# Designing an antibody Fv against a Lachnospiraceae winged helix-turn-helix protein

Target, a winged helix-turn-helix domain-containing protein from Lachnospiraceae (possibly a single domain of it): MPVHLASQFFTLLYLFQHLSWVLSQSAIYEAVWKEPGDKCGSAVVNVVSQIRRKIGDEYIETVVGSGYRFAG

Starting Fv: VH: EVKLEESGGGLVQPGGSMKLSCVASGITIGLSLMSWVRQSPEKGLEWVAEIKIGLPTAATHYAASVKGRFTISRDDSKSSVYLQMNNLRPEDTGIYYCTTDYLLPPDKRYWGQGTSLTVSS VL: DIVLTQSPASLAVSLGQRATISCRASESIDADYGALLNWFQQRPGQPPKLLIYAASNLGSGVPARFSGSGSGTDFSLNIHPMEEDDTAMYFCQQEYKKTVTFGGGTKLEIK

Folding the sequences together gives this model.
């Protein structure tokens, strides 16, 4: 499975594996896409939006200016 | 083989009620957002309702045209999704499809064959 | 709700040629979030089938002669080369935020 096709699952998994940690967009991008985080663009924002569409808004918290955290 | 099988459609008078069922086989639905989409010659394809993955509570959303009249629910242990439709109107007439939208892989967009609903006097 | 306007409503294309179908959204559906626009094929008597997801990604088992492109408000589905089995209705779909809407459809036929 190419990473770009599985990015929603791997992003959710990465956030869950680091429960309570705020993970920056670039850190998530590097961990999931396996590329330098400065190439992230809007990729992580888009993937988090897709995850929230499927599981609801209450599980992934946006920490403004910092990144995302699994809030469960 | 993956199969979504809708049932419960038929002829009903305006103001009546009907419950649609969708049973999945060959795949589990627990990690899928599930939706109902209807199709008619007059309006084409129209999204009706969706129910999210339950972790453990599954949020629901509805098209404005059916909100307050329709209720979507899921029973993952039975691989089933339901659409309770109350106070039916002629404009609810169409073929109703059950659809999937998975986290992994994101291209698992299965549709059933549809079940026909006619709301007419 | 976001209105998706497809053009043309009907299109006839010779075998081997290129078919292009446009989908225009009434507001931007993905300026900063990637493309939340999908394309479906519906052959007569069948349910819709996913062709393209997220504007440009091929669905499982979809031939490479199908391609999608676009962003913001303007999206296209391309079929090249056109084959006889491609005679169908084609629909775009957006799933931006909490609402889902479909385009009105384009009937594609062999000329």
């Amino acid at each position: 499975m190419p990473v770009h096709l599985a990015s929603q699952f791997f992003t959710l998994l990465y956030l869950f594996q680091h429960l309570s940690w705020v993970l920056s967009q670039s850190a998530i991008y590097e961990a999931v896409w396996k590329e330098p985080g400065d190439k992230c663009g809007s990729a992580v924002v888009n993937v988090v939006s897709q995850i929230r569409r499927k599981i609801g808004d209450e599980y992934i918290e946006t920490v403004v200016g910092s990144g995302y955290r699994f809030a469960g | 083989e993956v199969k979504l099988e809708e049932s419960g459609g038929g002829l009903v008078q305006p103001g009546g009620s009907m419950k649609l069922s969708c049973v999945a086989s060959g795949i589990t639905i627990g990690l899928s957002l599930m939706s109902w989409v209807r199709q008619s010659p007059e309006k084409g394809l129209e999204w009706v309702a969706e129910i999210k993955i339950g972790l453990p509570t599954a949020a629901t959303h509805y098209a404005a045209s059916v909100k307050g009249r329709f209720t979507i629910s899921r029973d993952d242990s039975k691989s089933s999704v339901y659409l309770q439709m109350n106070n039916l109107r002629p404009e609810d007439t169409g073929i109703y499809y059950c659809t999937t939208d998975y986290l992994l892989p994101p291209d698992k967009r299965y549709w059933g064959q549809g079940t026909s609903l006619t709301v007419s006097s | 709700d976001i209105v998706l306007t497809q053009s043309p409503a009907s299109l006839a294309v010779s075998l081997g040629q290129r078919a292009t179908i446009s989908c225009r959204a009434s507001e931007s559906i993905d300026a900063d979030y990637g493309a939340l626009l999908n394309w479906f094929q519906q052959r007569p008597g069948q349910p819709p089938k996913l062709l393209i997801y997220a504007a440009s990604n091929l669905g499982s088992g979809v031939p490479a002669r199908f391609s999608g492109s676009g962003s913001g408000t303007d999206f296209s589905l391309n079929i090249h080369p056109m084959e006889e089995d491609d005679t169908a209705m084609y629909f775009c779909q957006q799933e931006y935020k909490k609402t889902v809407t479909f385009g009105g459809g384009t009937k594609l036929e062999i000329k």

The site centres on a target helix running through N46, Q50, R53 and K54, and extends to the following loop around Y59 and to L5 and F9 near the N-terminus. In the starting design, CDR-H2 lies along target residues R53 to Y59, CDR-H3 reaches L5 and F9, and CDR-L1 meets N46 and Q50. VH E50, VH D101 and VL E95 form salt bridges with the basic R53/K54 pair.

Binder residues are marked VH or VL and numbered sequentially along each chain, not by an antibody scheme. Unmarked residues belong to the target. All structures and binding changes here come from a computational model, and none is an experimental observation. Each candidate is built from, and compared with, the best design so far.

## CDR-H2 and its surroundings

Combining VH L55->G with VH L104->S leaves predicted binding about the same. VH L55 rests against I55 and Y59 and makes a backbone hydrogen bond with Y59, whereas glycine holds no lasting contact. VH L104 lies against M1, A6 and F9, which serine only grazes. Neither leucine appears indispensable, but the starting design stays in place.

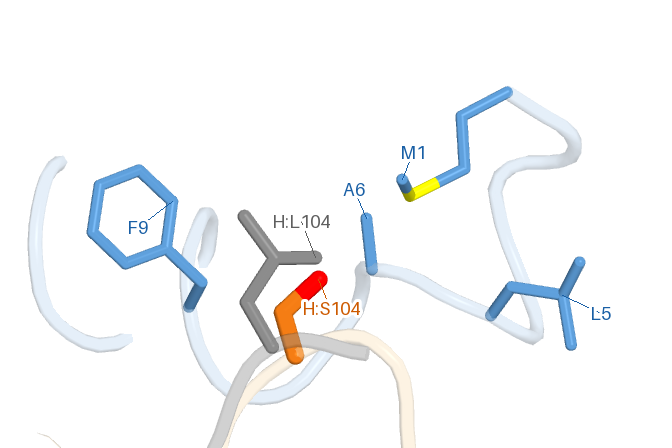
VH L104->S beside target M1, L5, A6 and F9, with the old side chain gray, the new one orange and the target blue. Dashes in these pictures mark polar contacts in a single prediction; the discussion ignores those that don't recur across predictions.

VH L55->H, on its own, is predicted to weaken binding. The model cannot place this candidate reliably, so its contacts are unknown. Since glycine seems tolerated here, losing the leucine is probably not the whole cause. A rigid, polar ring may fit poorly beside I55 and Y59.

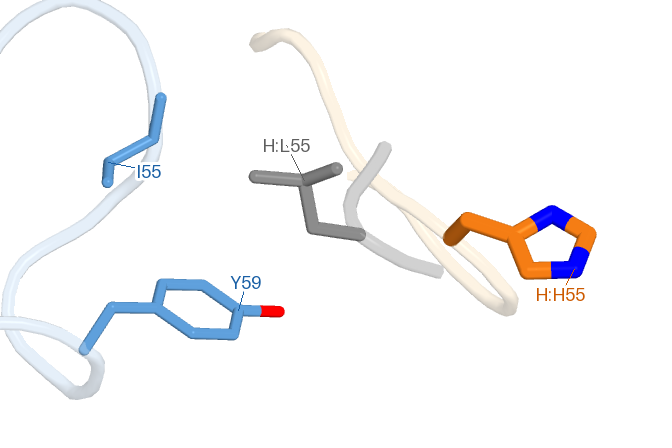
VH L55->H laid onto the earlier design's pose, with target I55 and Y59.

With VH K52->W and VL E95->W, the modelled interaction gets weaker. The lysine hydrogen-bonds to the R53 backbone and lies along R53, K54 and G56, while the glutamate forms a salt bridge with R53. Tryptophan cannot replace that charge pairing, and the bulky rings may crowd the helix, though no dependable pose emerges to show this.

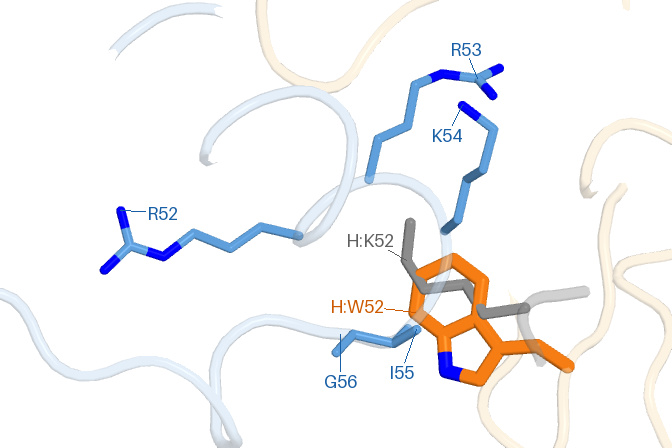
VH K52->W overlaid on the earlier pose, with target R52 through G56.

The calculation disfavors VH L55->F together with VH D101->K, and leaves the binding geometry uncertain. Phenylalanine again puts a ring where leucine meets I55 and Y59. Lysine replaces an aspartate that pairs with both R53 and K54, plausibly turning attraction into repulsion. Either mutation could be responsible.

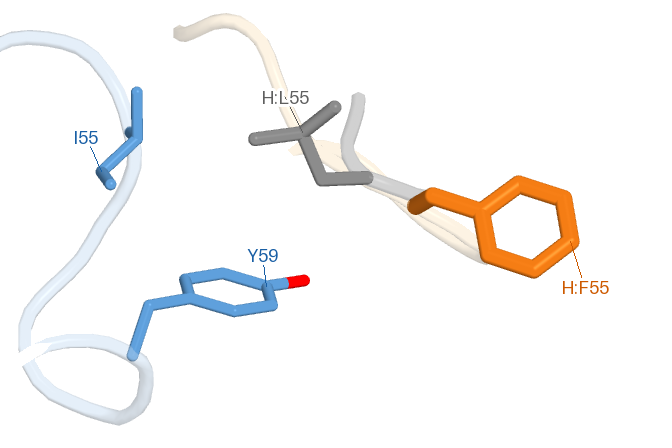
VH L55->F superimposed on the earlier pose, next to target I55 and Y59.

VH T57->S plus VL D32->P is predicted to weaken binding. VH T57 only brushes Y59, and VL D32 is in marginal contact with S42 and N46. These contacts do not explain the loss, and the candidate has no trustworthy pose. Proline may restrict the shape of CDR-L1.

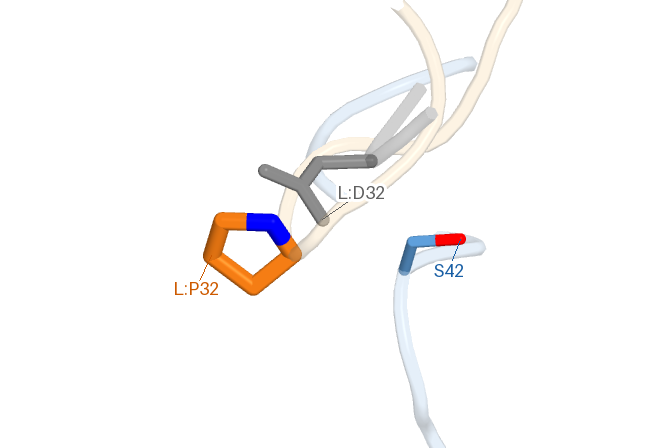
VL D32->P with target S42.

## Around target Y59 and Q50

Introducing VH P56->R and VL L36->N is predicted to strengthen binding. Proline hardly reaches Y59, while arginine lies against Y59 and G72 and makes a backbone hydrogen bond with Y59. VH L55 loses its own bond to Y59 but gains contact with F70, and VH K52 now meets I55. Asparagine gives up most of the VL leucine's contact with Q50. The arginine looks the likelier source of the gain, although this pair cannot establish that. Both mutations enter the best design so far.

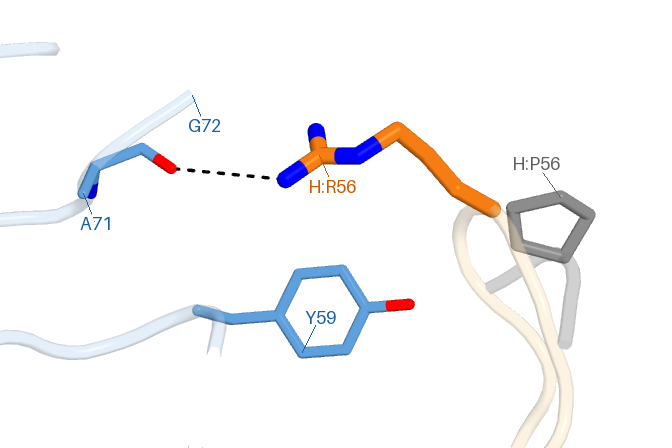
VH P56->R with target Y59, A71 and G72.

For VH P105->H with VL N36->Q, the modelled interaction gets stronger. Histidine settles against M1, where the proline has only a glancing contact with L5. Glutamine, like asparagine, just skims Q50. Elsewhere, VL E95 fits more closely against R53 and VH L55 leaves F70. The gain may come from several small adjustments, and both mutations are carried forward.

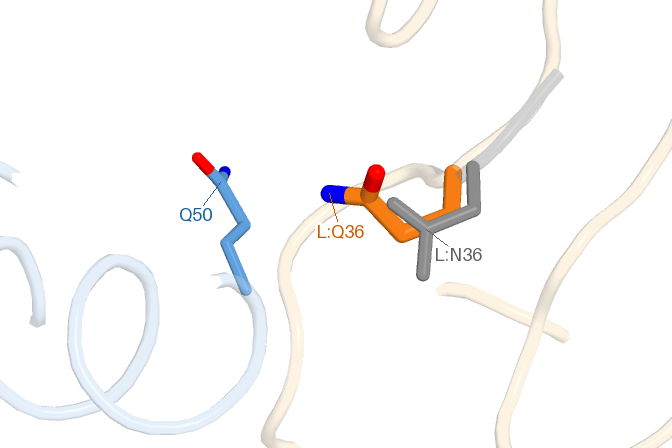
VL N36->Q beside target Q50.

The reversion VH R56->P, paired with VL V100->I, is disfavored by the calculation. In the best design so far, the arginine contacts Y59, makes a backbone hydrogen bond with it and also bonds to the G72 backbone. Proline keeps only a faint touch on Y59. VH L55 recovers its bond to Y59 and VL Y33 gains contact with V45 and N46, evidently without making up the difference. Valine and isoleucine at VL 100 are both peripheral to R53, so losing the arginine is the more plausible cause.

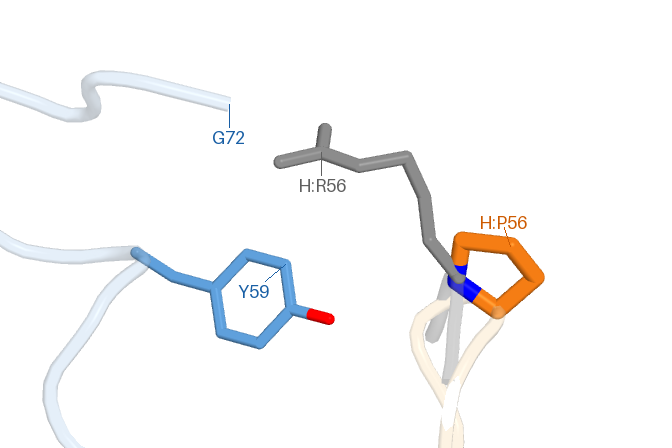
VH R56->P with target Y59 and G72.

## CDR-H3 and target L5, F9 and K54

Predicted binding weakens with VH Y102->F and VH D107->G. Either aromatic ring at VH 102 makes only slight contact with K54. The aspartate rests against L5, and glycine loses that contact. Glycine may also loosen CDR-H3, but its effect cannot be separated from removal of the tyrosine hydroxyl.

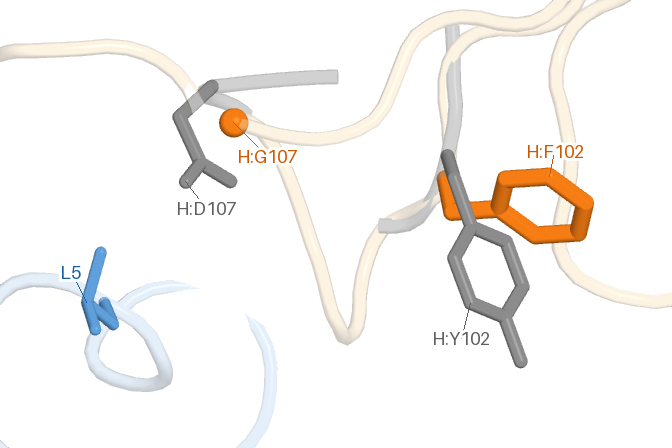
VH Y102->F and VH D107->G, with target L5.

VH L103->A combined with VL G34->E is predicted to weaken binding greatly. The leucine sits between F9 and K54, where it can cover both an aromatic ring and the hydrocarbon part of a lysine. Alanine scarcely reaches F9. The new glutamate gains contact and a backbone hydrogen bond with N46, which glycine only grazes, while VL E95 fits less closely against R53. Lost hydrophobic contact is a likely cause, though replacing a CDR-L1 glycine could also strain that loop.

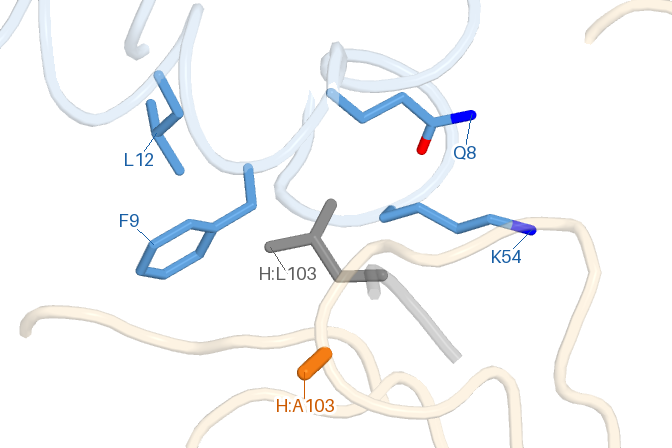
VH L103->A among target Q8, F9, L12 and K54.

## Target R53, K54 and the following loop

The calculation disfavors VH L33->Q with VL V100->I. This CDR-H1 leucine lies across R53 and K54, but glutamine retains only K54. VH K52 also loses G56, while VL Y33 gains N46. VL 100 again stays at the fringe of R53. A nonpolar side chain may suit the long stems of the basic pair better than an amide does.

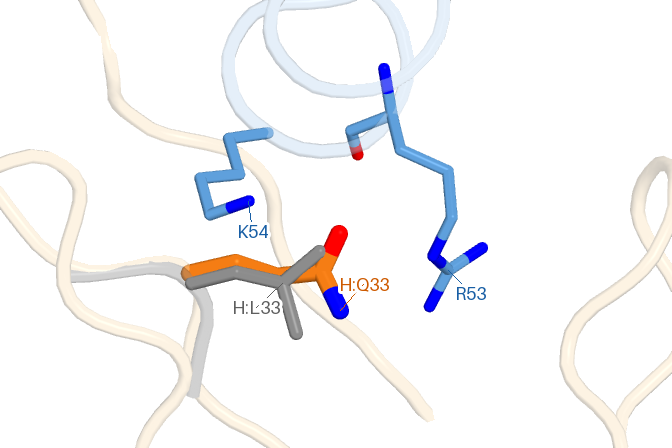
VH L33->Q against target R53 and K54.

With the single mutation VH R56->E, the modelled interaction gets weaker. Glutamate preserves the contact and backbone hydrogen bond with Y59, but loses the bond to the G72 backbone. This suggests that arginine's reach and hydrogen-bond donors matter beyond simply replacing proline. Its positive charge may also help, since G72 ends the modelled chain.

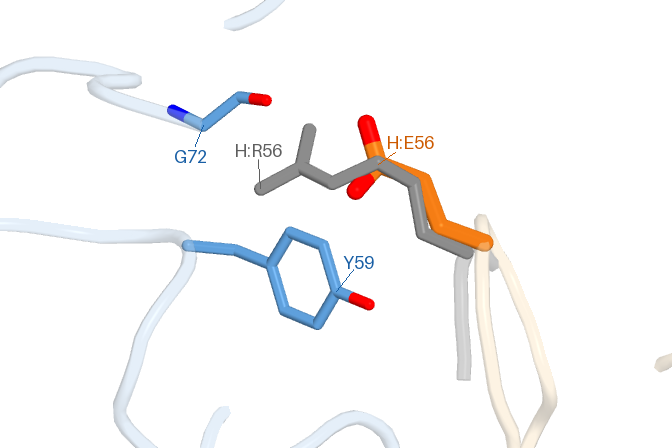
VH R56->E with target Y59 and G72.

VH L33->Y and VL E95->Y together are strongly disfavored by the calculation. Both original residues press against R53, with the leucine also covering K54 and the glutamate supplying a salt bridge. The model finds no reliable arrangement for the tyrosines. Crowding and loss of the charge pair are both plausible explanations.

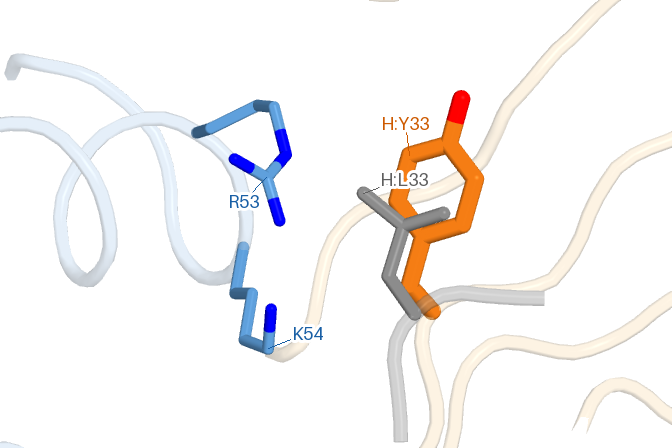
VH L33->Y beside target R53 and K54.

A large drop in predicted binding follows VH L33->I with VL Y33->N, and the pose is again unresolved. Isoleucine is still hydrophobic, but it branches closer to the backbone and may not lie across R53 and K54 as leucine does. The VL tyrosine only skims S49 in the best design so far, though its ring might support CDR-L1. The contacts do not account for a loss this large.

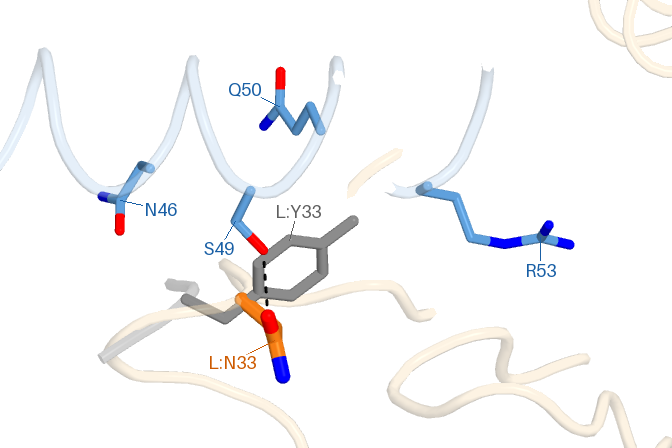
VL Y33->N near target N46, S49, Q50 and R53.

## CDR-H3 and the neighbouring heavy-chain loops

VH Y102->S, made alone, is predicted to strengthen binding. Tyrosine has only marginal contact with K54, and serine is similarly peripheral to Q8 and K54, so direct contacts do not explain the gain. A small side chain may let CDR-H3 settle more easily, an advantage the earlier phenylalanine would not offer. The serine joins the best design so far.

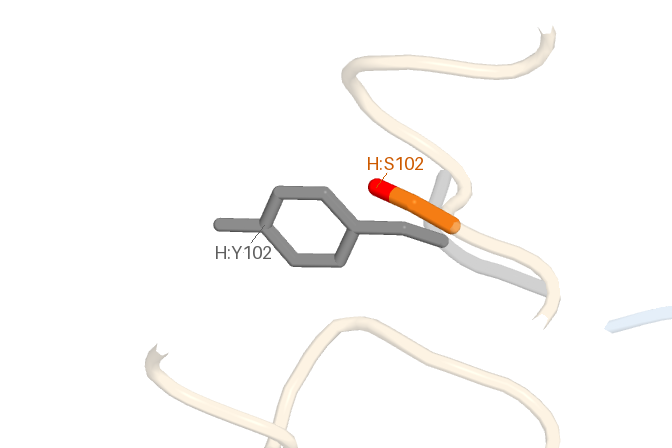
Close-up of VH Y102->S, with no target residue near enough to be drawn.

The calculation shows no clear preference for or against VH L104->F with VL D30->S. Phenylalanine lies against F9 as the leucine does, while neighbouring VH L103 loses its F9 contact. Neither residue at VL 30 engages the target consistently. The pair is not kept.

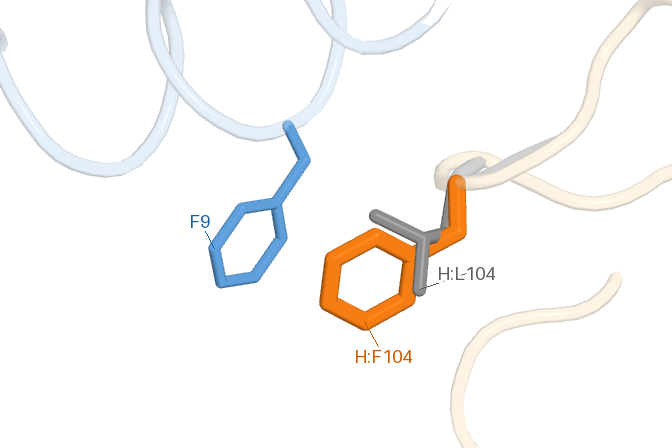
VH L104->F next to target F9.

VH L104->F by itself also leaves the modelled interaction about as strong as before. Here the ring spreads over M1, A6, F9 and F10, where leucine meets only F9. Together with the earlier serine candidate, this suggests a tolerant position where broader contact brings little benefit. Leucine stays.

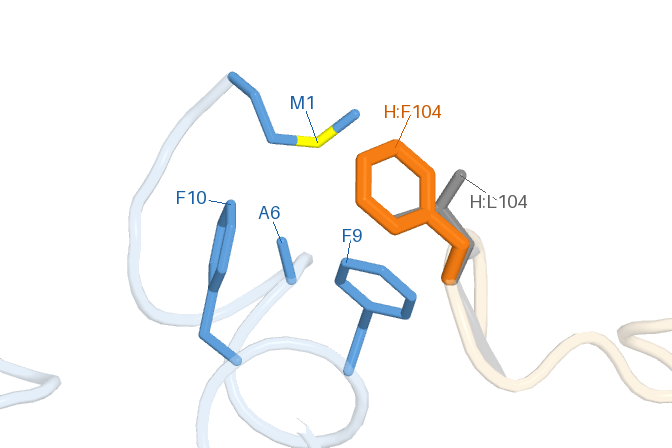
VH L104->F with target M1, A6, F9 and F10.

With VH L33->S and VH K52->R, the modelled interaction gets much weaker. Serine keeps K54 but loses R53. Arginine preserves the lysine's contacts from R53 to G56 and adds a hydrogen bond to the backbone of target R52, while VL E95 gains a backbone hydrogen bond with R53. Lysine and arginine alike put positive charge near R53. The added bonds may fail to compensate for the lost leucine, although a cost from the bulkier arginine cannot be excluded.

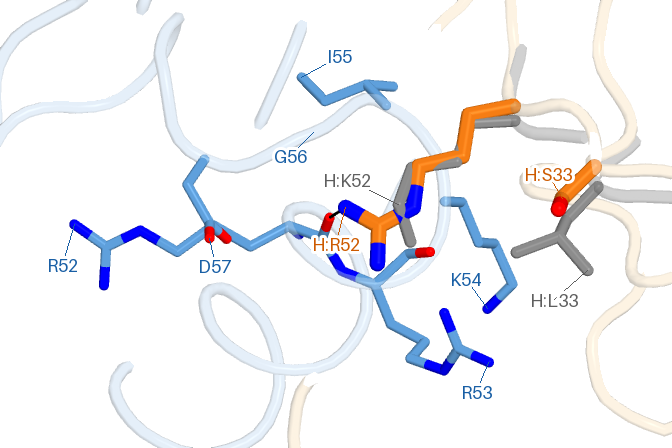
VH K52->R and VH L33->S along target R52 through D57.

## The whole interface

The best design overall carries VH P56->R, VH Y102->S, VH P105->H and VL L36->Q. It is predicted to bind much more strongly than the starting Fv, and its interface is modelled with confidence.

Final sequence: VH: EVKLEESGGGLVQPGGSMKLSCVASGITIGLSLMSWVRQSPEKGLEWVAEIKIGLRTAATHYAASVKGRFTISRDDSKSSVYLQMNNLRPEDTGIYYCTTDSLLHPDKRYWGQGTSLTVSS VL: DIVLTQSPASLAVSLGQRATISCRASESIDADYGAQLNWFQQRPGQPPKLLIYAASNLGSGVPARFSGSGSGTDFSLNIHPMEEDDTAMYFCQQEYKKTVTFGGGTKLEIK

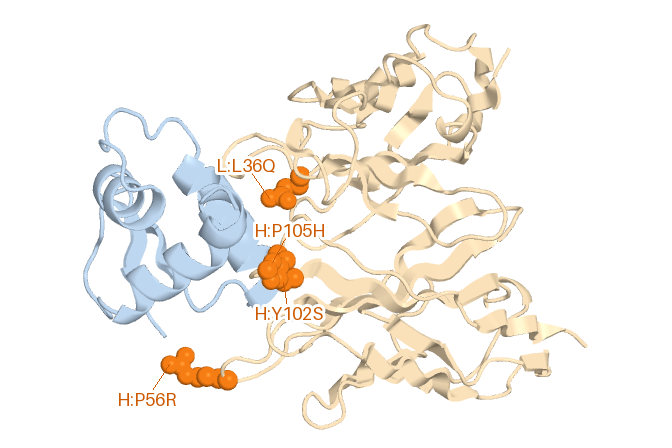
The final complex, with the target pale blue, the binder pale orange and side chains that differ from the start as orange spheres.

The predictions favor a binder that meets R53 and K54 with both acidic and nonpolar side chains. In the final model, VH E50 and VL E95 pair with R53, VH D101 pairs with K54, and VH L33 covers both. VH K52 and VH I53 hydrogen-bond to the target backbone there. Every candidate that replaces VH L33 is disfavored, though each carries a second mutation.

Around this core, the calculation favors a long hydrogen-bond donor, arginine, at VH 56 to reach Y59 and G72, and a small serine at VH 102. It also supports keeping the hydrophobic VH L103 against Q8, F9, I51 and K54, and VH D107 beside L5, on evidence from paired mutations. VH H105 and VL Q36 are favored as a pair. At the edges, VL Q36 and VL Y33 hydrogen-bond with S49, and VL K98 forms a salt bridge with D57. VH 104 appears to accept small or large side chains.

The predictions argue against rings at VH 55, proline or glutamate at VH 56, aromatic replacements around R53, and removing or reversing the negative charges that face the basic pair. Extra contacts alone do not ensure stronger predicted binding, especially when a candidate gives up the leucine at VH 33 or VH 103.